A nanobody against a Woesearchaeota VapC toxin

The starting design is a 114-residue nanobody resting on a mostly helical face of its target, a VapC family toxin of a type II toxin-antitoxin system from Candidatus Woesearchaeota. All structures and binding outcomes here are computed, not measured.

Target sequence: MRYFFDTYALVEIAEGSLSYEKYLESDAVTLKDNLAELYYFLLKKYDDKTADFFLDKFSKIAVELPITFIAKAMIFKHNHTKTRFSYIDCLGYIYSLENKRIFLTGDRAFEGMENVELVR

Starting nanobody: DVQLQESGGGLVQAGGSLRLSCAASGSTDSIVIRGWWRQAPGKEREFVARISSSGKTDLADSVKGRFTISIDSAENTLALQMNRLKPEDTAVYYCFARAERSYWGQGTQVTVSS

Predicted complex (target, then binder):
């Protein structure tokens, strides 16, 4: 199985969540934007040592977002205003669809959506 | 590699206190988060408390105000002070360390009688 780790998944993996252990050996990618969110979360909740550690760890699976995906992601956001998806949520989700990767998240806003594996 | 050894579990009456300890050995400089999880019979292991190397703490809502997590840096030991214990705190308590991967202790039984 090929995955995309959203920020929720990255945080759970960083914190050692048992429900995410089976994804640690998966073929996964994430966006640099998700890593920015992860870093800020870890900096606020823990410290810079922890944030640096996981930024370094996940940098190995970071991918560039092609410019051509921006329009698709923002059209998707525009069509889903009631769910209040962040810009980064939409970029990651559209990247996942376009690259045939499963969007891994625990955010219930994605429940029932195509190509989503919801893990809490 | 990191090795974790818990101690301090036992039987205590409701309202009582226990102090758990966890000694860490091996590559302990790599640890970024330490904590405690617990597992009651027939239930999934659940988060109790965690602490960063800088001393910031996070506790589960069910134990806030009753439990305190701390690190003794001189002894390289993690502690969990458990006060005002309730029967629902009965569980096996596991020491946890997050580094390149997650490390777990063997667990120590805490039993709170009414």

Numbering runs sequentially along each chain rather than following an antibody scheme. In CDR1, Val32 lies against the target's Lys49, Thr50, Phe53 and Phe54, and Ile33 against its Tyr46 and Thr50. CDR2 is the polar part: Arg50 and Asp58 form salt bridges to the target's Glu15 and Lys45, while Ser52 and Ser54 hydrogen-bond to its Asp47. In CDR3, Phe96 covers the target's Gly16 and Arg98 reaches the backbone of its Ile13 and Ala14. Framework residues Arg45 and Trp104 lean on the target's Leu18. Each step makes several replacements in the incumbent, the best design so far, and is judged against it.

The predicted effect of Ser52Leu/Arg98Phe on binding is strongly negative. No reliable pose emerges. Leucine cannot keep serine's hydrogen bond to the target's Asp47, and phenylalanine cannot donate to the backbone of its Ile13 and Ala14. Both losses may contribute. The starting design remains the incumbent.

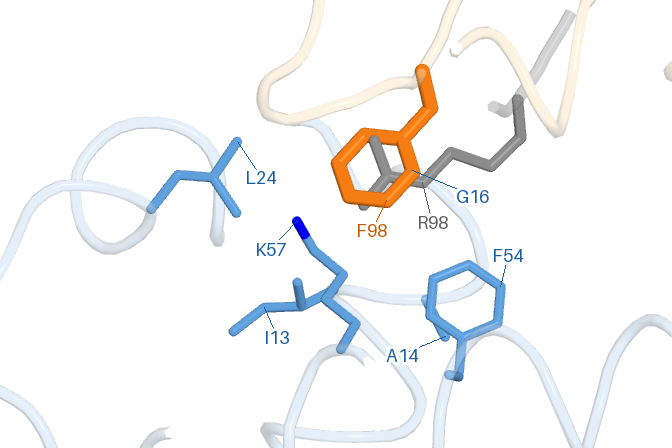
Arg98Phe, with the old side chain gray, the new one orange, and target residues including Ile13, Ala14 and Phe54 blue. Throughout, dashed lines are the polar contacts of just the one model drawn; the text counts only contacts that most of the models share.

With Ile31Val/Val32Asp/Asp58Ser, the nanobody is expected to bind far less strongly. The model cannot place it with confidence. Ile31 only grazes the target, so I suspect the other two: aspartate brings a charge to the target's Phe53 and Phe54, and serine gives up the salt bridge to its Lys45.

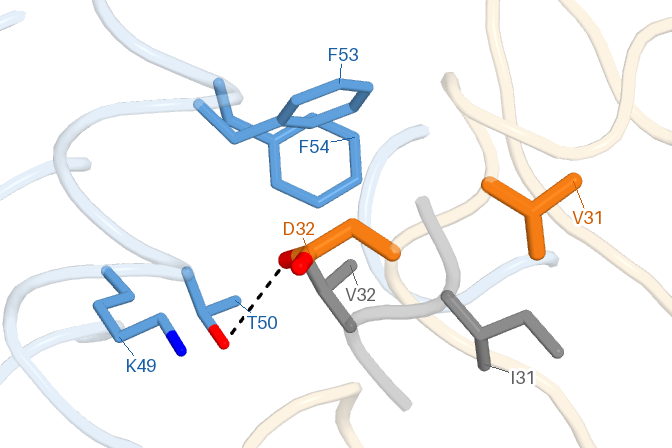
Val32Asp and Ile31Val beside the target's Lys49, Thr50, Phe53 and Phe54.

Modelled binding after Asp29Glu/Arg50Tyr/Ser52Lys is much weaker. Again the pose is uncertain. Asp29 in CDR1 is peripheral, but Arg50 both pairs with the target's Glu15 and bonds to its Tyr46, and tyrosine has no charge to offer. Lysine at 52 might suit the target's Asp47, though it could also crowd a spot that serine fits.

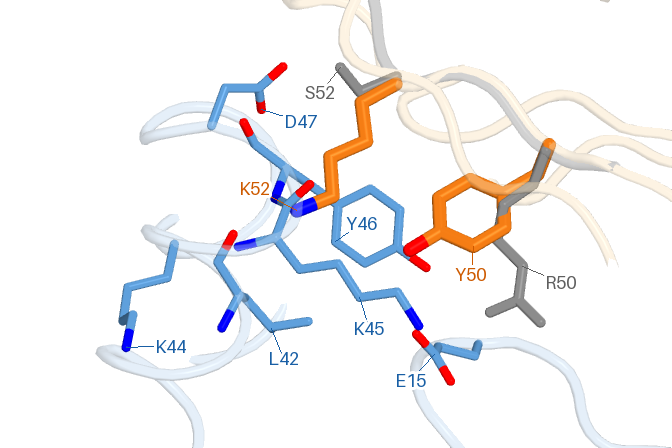
Arg50Tyr and Ser52Lys, laid onto the earlier pose, near the target's Glu15, Tyr46 and Asp47.

Val32Thr/Ser52Leu/Phe96Leu has a large negative effect on computed binding. The nanobody shifts. Thr32 keeps only the target's Phe53, Leu52 keeps its Tyr46 without the bond to Asp47, and Leu96 hardly reaches its Gly16. The binder's Ile33 leaves Tyr46 and Thr50 for Glu15. New hydrogen bonds form elsewhere, but apparently do not repay the lost hydrophobic packing.

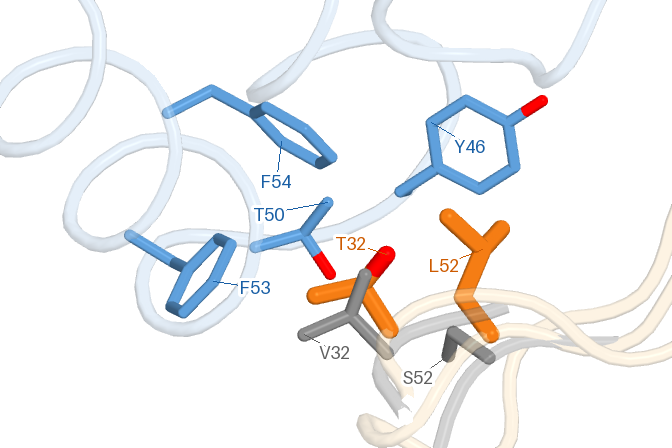
Val32Thr and Ser52Leu near the target's Tyr46, Thr50, Phe53 and Phe54, with the old binder laid onto the new pose.

Given Asp58Glu/Arg98Tyr, the design is predicted to bind much less strongly. It has no dependable pose. Glutamate keeps the charge that pairs with the target's Lys45 but changes its reach. Tyrosine, like phenylalanine earlier, puts a rigid ring where a flexible arginine reached the target's backbone, and may not fit.

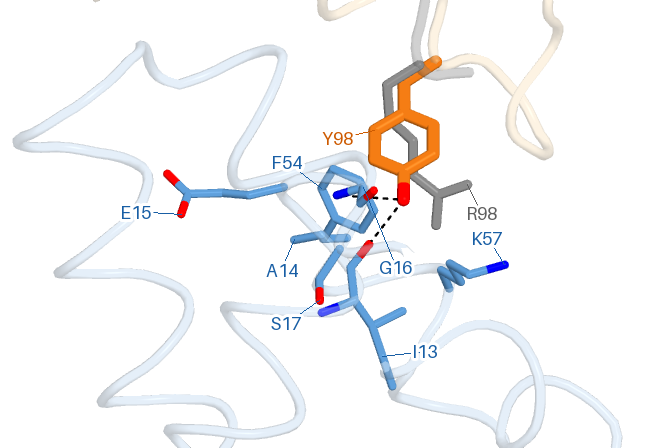
Arg98Tyr near the target's Ile13, Ala14, Phe54 and Lys57.

After Ser53Gly/Ser54Thr, predicted binding is far weaker. Mild as these CDR2 changes look, no convincing pose survives. Ser53 scarcely meets the target, while Ser54 holds its Asp47 through backbone and side chain. Glycine may loosen the turn, or threonine's methyl may disturb those bonds.

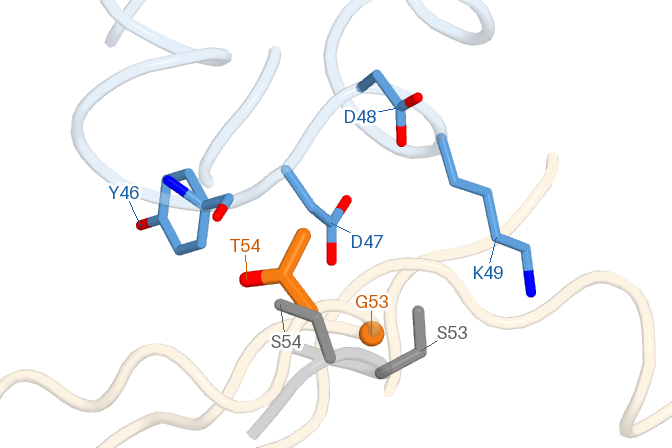
Ser54Thr and Ser53Gly, laid onto the earlier pose, beside the target's Asp47 and Lys49.

The modelled effect of Arg50Lys/Ser52Leu/Lys56Glu is strongly negative. The complex is again poorly defined. Each old side chain touches the target's Tyr46. Lysine keeps Arg50's charge without its flat, hydrogen-bonding guanidinium, and glutamate cannot replace Lys56 as a donor to the backbone of the target's Lys44.

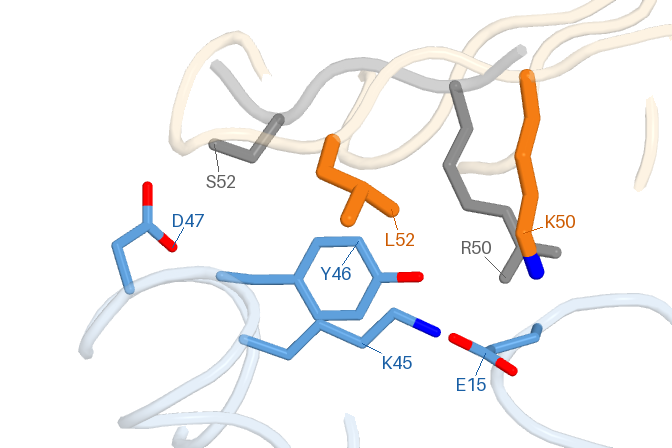
Arg50Lys and Ser52Leu near the target's Glu15, Lys45, Tyr46 and Asp47.

Carrying Ser53Val/Arg98Met, the nanobody is expected to bind far less strongly. Val53 gains contact with the target's Lys49, and Met98 stays on its Phe54 but drops arginine's backbone bonds. The binder's Val32 loses Thr50 and its Lys56 loses the bond to Lys44. New hydrogen bonds to the target's Glu21 do not seem to compensate.

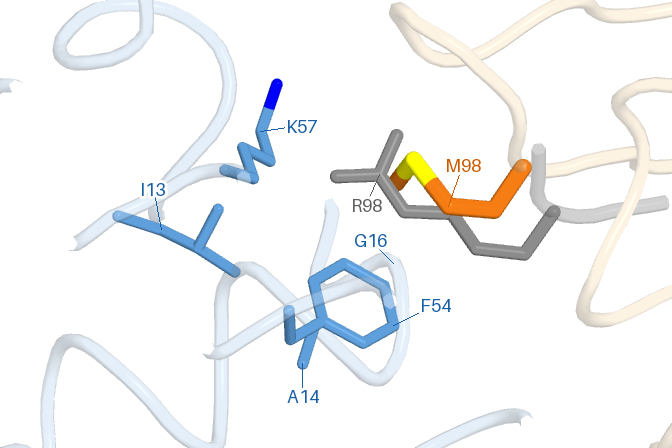
Arg98Met near the target's Ile13, Ala14 and Phe54.

Predicted binding after Val32Ala/Arg98Val/Glu100Tyr is stronger. Ala32 releases the target's Lys49 and Thr50 but keeps Phe53 and Phe54. Val98 also sits on Phe54, now joined there by the binder's Ile33. Where Glu100 only brushed the surface, Tyr100 lies along the target's Lys57, and the backbones of Tyr100 and Ala99 both bond to that lysine. The binder's Arg50 leaves Tyr46 and gains a bond to the Glu15 backbone.

So Arg98's hydrogen bonds are dispensable in this combination. My reading is that compact side chains at 32 and 98 let the loops settle onto the phenylalanines, though no replacement can be credited alone. All three are carried forward in the new incumbent.

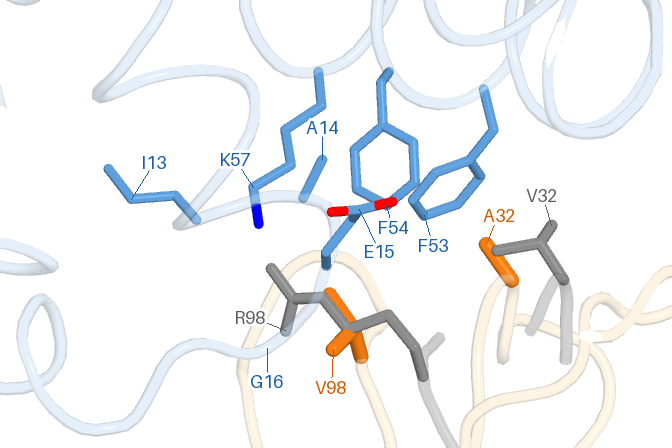
Arg98Val and Val32Ala near the target's Ala14, Phe53, Phe54 and Lys57.

Ile33Gly/Ser54Tyr has a strongly negative effect on predicted binding. No credible pose is found. Glycine removes a side chain that spans the target's Tyr46, Thr50 and Phe54, while tyrosine puts a large ring where serine bonds to its Asp47.

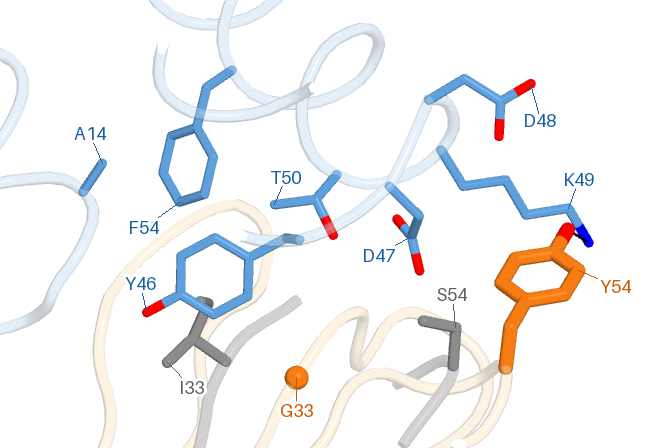
Ser54Tyr and Ile33Gly near the target's Tyr46, Asp47, Thr50 and Phe54.

With Lys56Val/Ala99Gly, the design is expected to bind more strongly. By now Lys56 merely rests on the target's Tyr46, and valine does the same without a long, charged side chain near the target's Lys45. Gly99 keeps the backbone bond to the target's Lys57, and the binder's Val98 gains contact with Ala14, perhaps because CDR3 can sit closer. Both replacements stay, and this becomes the incumbent.

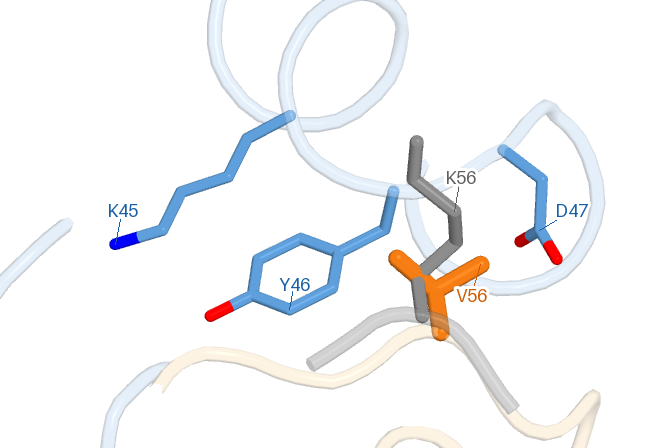
Lys56Val beside the target's Lys45, Tyr46 and Asp47.

Computed binding after Ala32Gly/Ser52Tyr/Ser102Asn is much weaker. Gly32 all but leaves the target's phenylalanines. Tyr52 bonds to the target's Tyr46 and covers Thr50, but the binder's Ile33 loses both, and its Arg50 loses the Glu15 salt bridge. The ring seems to gain contacts at its neighbours' expense. In CDR3, Asn102 adds contact with the target's Leu24.

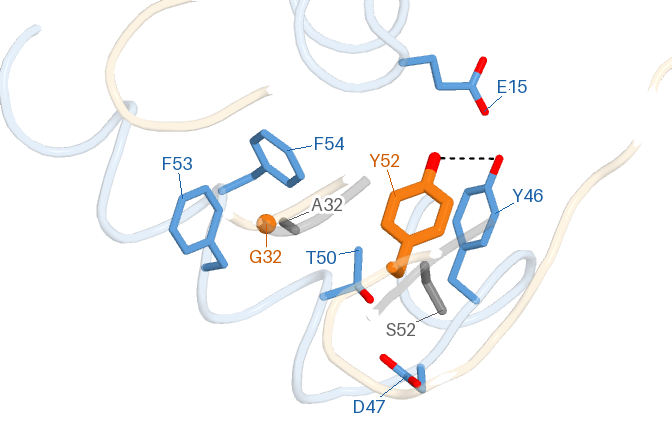
Ser52Tyr and Ala32Gly near the target's Glu15, Tyr46, Thr50, Phe53 and Phe54.

The predicted effect of Ser30Leu/Val56Gly/Tyr100Leu is large and negative. Leu30 stays as marginal as serine, and Gly56 nearly loses the target's Tyr46. In the incumbent, Tyr100 lies on the target's Phe53 and Lys57 and hydrogen-bonds to its Asp56, whereas Leu100 makes only a backbone bond to Lys57. Lost packing at both sites is the likely cost.

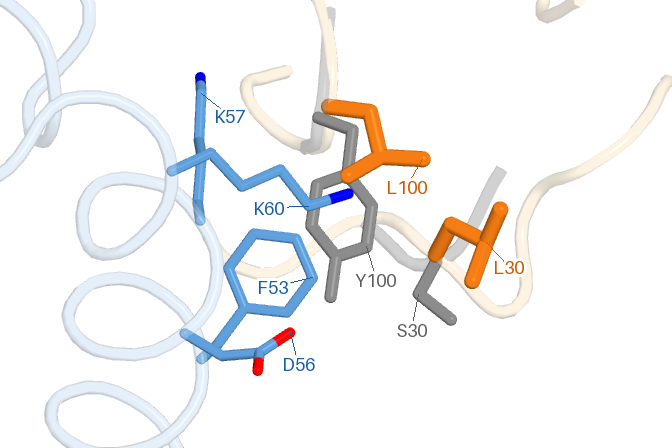
Tyr100Leu and Ser30Leu near the target's Phe53, Asp56 and Lys57.

Given Ile33Ser/Tyr100Ala, the nanobody is predicted to bind far less strongly. Its placement becomes unreliable. Serine is too small and polar to fill isoleucine's place among the target's Tyr46, Thr50 and Phe54, and alanine has neither ring nor hydroxyl for its Phe53 and Asp56.

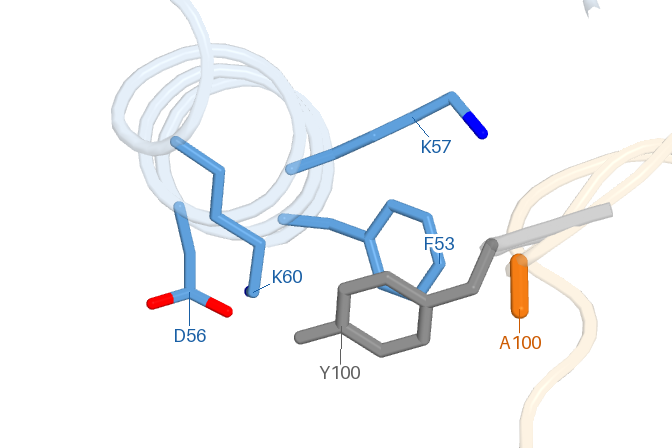
Tyr100Ala beside the target's Phe53, Asp56 and Lys57.

After Phe96Ala/Gly99Glu, modelled binding is far weaker. Phe96 covers the target's Glu15 and Gly16, but alanine makes no lasting contact. Glu99 leans on the target's Phe53 and lacks glycine's backbone bond to Lys57. The binder's Val98 and Ile33 both come off Phe54, suggesting that the hydrophobic centre has opened.

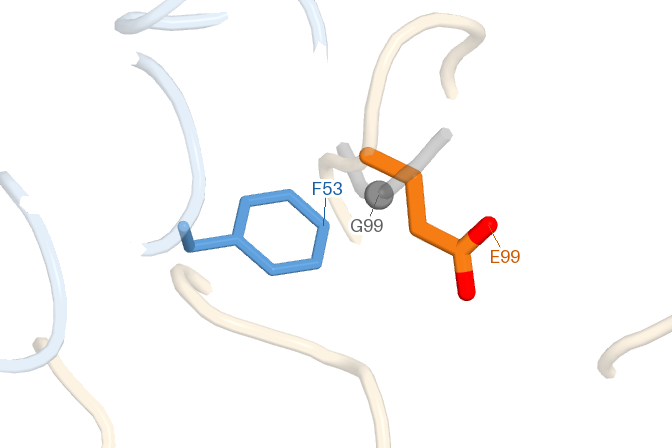
Gly99Glu beside the target's Phe53.

Ile33Leu/Ser52Gly has a strongly negative effect on computed binding. Leucine touches the same target residues as isoleucine, while Gly52 slips almost clear of the target's Tyr46. The binder's Phe96 and Val98 lose Gly16 and Ala14, though its Arg50 regains a bond to Tyr46. These modest changes do not really explain so large a drop.

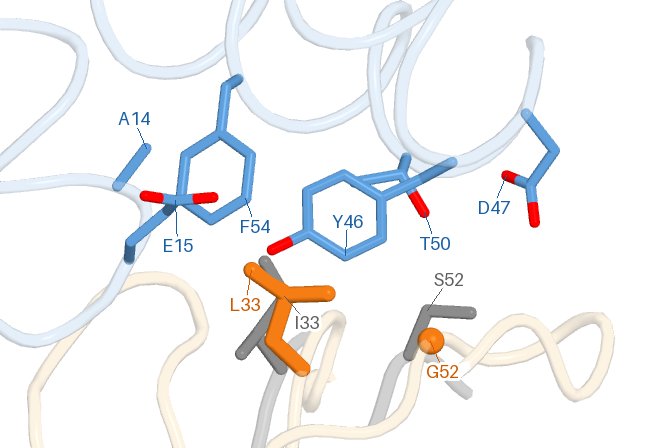
Ile33Leu and Ser52Gly near the target's Tyr46, Thr50 and Phe54.

With Ile33Tyr/Asp58Tyr, the design is expected to bind much less strongly. Tyr33 keeps the target's Phe54 but turns from Tyr46 and Thr50 to bond with the backbone from Ala14 to Gly16, and the binder's Val98 loses Ala14. Tyr58 removes a like charge near the target's Glu15, but trades the Lys45 salt bridge for a backbone bond. The new hydrogen bonds apparently cannot replace the packing and ion pair.

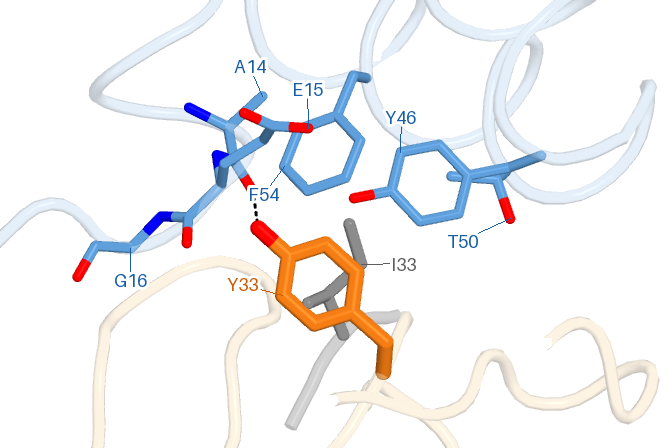
Ile33Tyr near the target's Ala14, Glu15, Gly16, Tyr46, Thr50 and Phe54.

The best design overall carries Val32Ala/Lys56Val/Arg98Val/Ala99Gly/Glu100Tyr. It is predicted to bind far more strongly than the start, with a confidently modelled interface.

Final nanobody: DVQLQESGGGLVQAGGSLRLSCAASGSTDSIAIRGWWRQAPGKEREFVARISSSGVTDLADSVKGRFTISIDSAENTLALQMNRLKPEDTAVYYCFAVGYRSYWGQGTQVTVSS

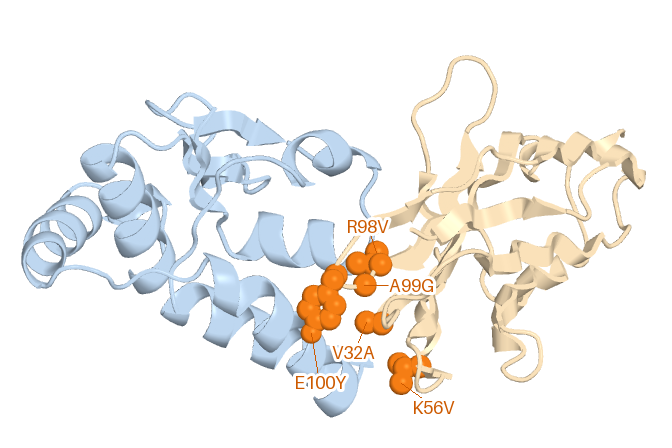
The whole final complex, with the target pale blue, the binder pale orange, and side chains that differ from the start as orange spheres.

Since replacements always came together, the preferences at single positions are inferences. The predictions favor a compact hydrophobic centre: the binder's Ala32, Ile33 and Val98 around the target's Phe54, with Ile33 also reaching Tyr46 and Thr50. In CDR3 they favor tyrosine at 100 for the target's Phe53, Asp56 and Lys57, glycine at 99 for a backbone bond to Lys57, and phenylalanine at 96 over Glu15 and Gly16. Framework residues Trp37, Arg45 and Trp104 enclose the target's Leu18.

In CDR2, the predictions favor keeping Arg50 and Asp58 paired with the target's Glu15 and Lys45, small serines at 52 and 54 beside its Tyr46 and Asp47, and valine at 56 on Tyr46. They disfavor polar side chains at 32 and 33, bulk at 52, 54 or 98, and glycine wherever a side chain does the packing. Above all, they argue against buying new hydrogen bonds by pulling the binder off the target's Tyr46, Phe53 and Phe54.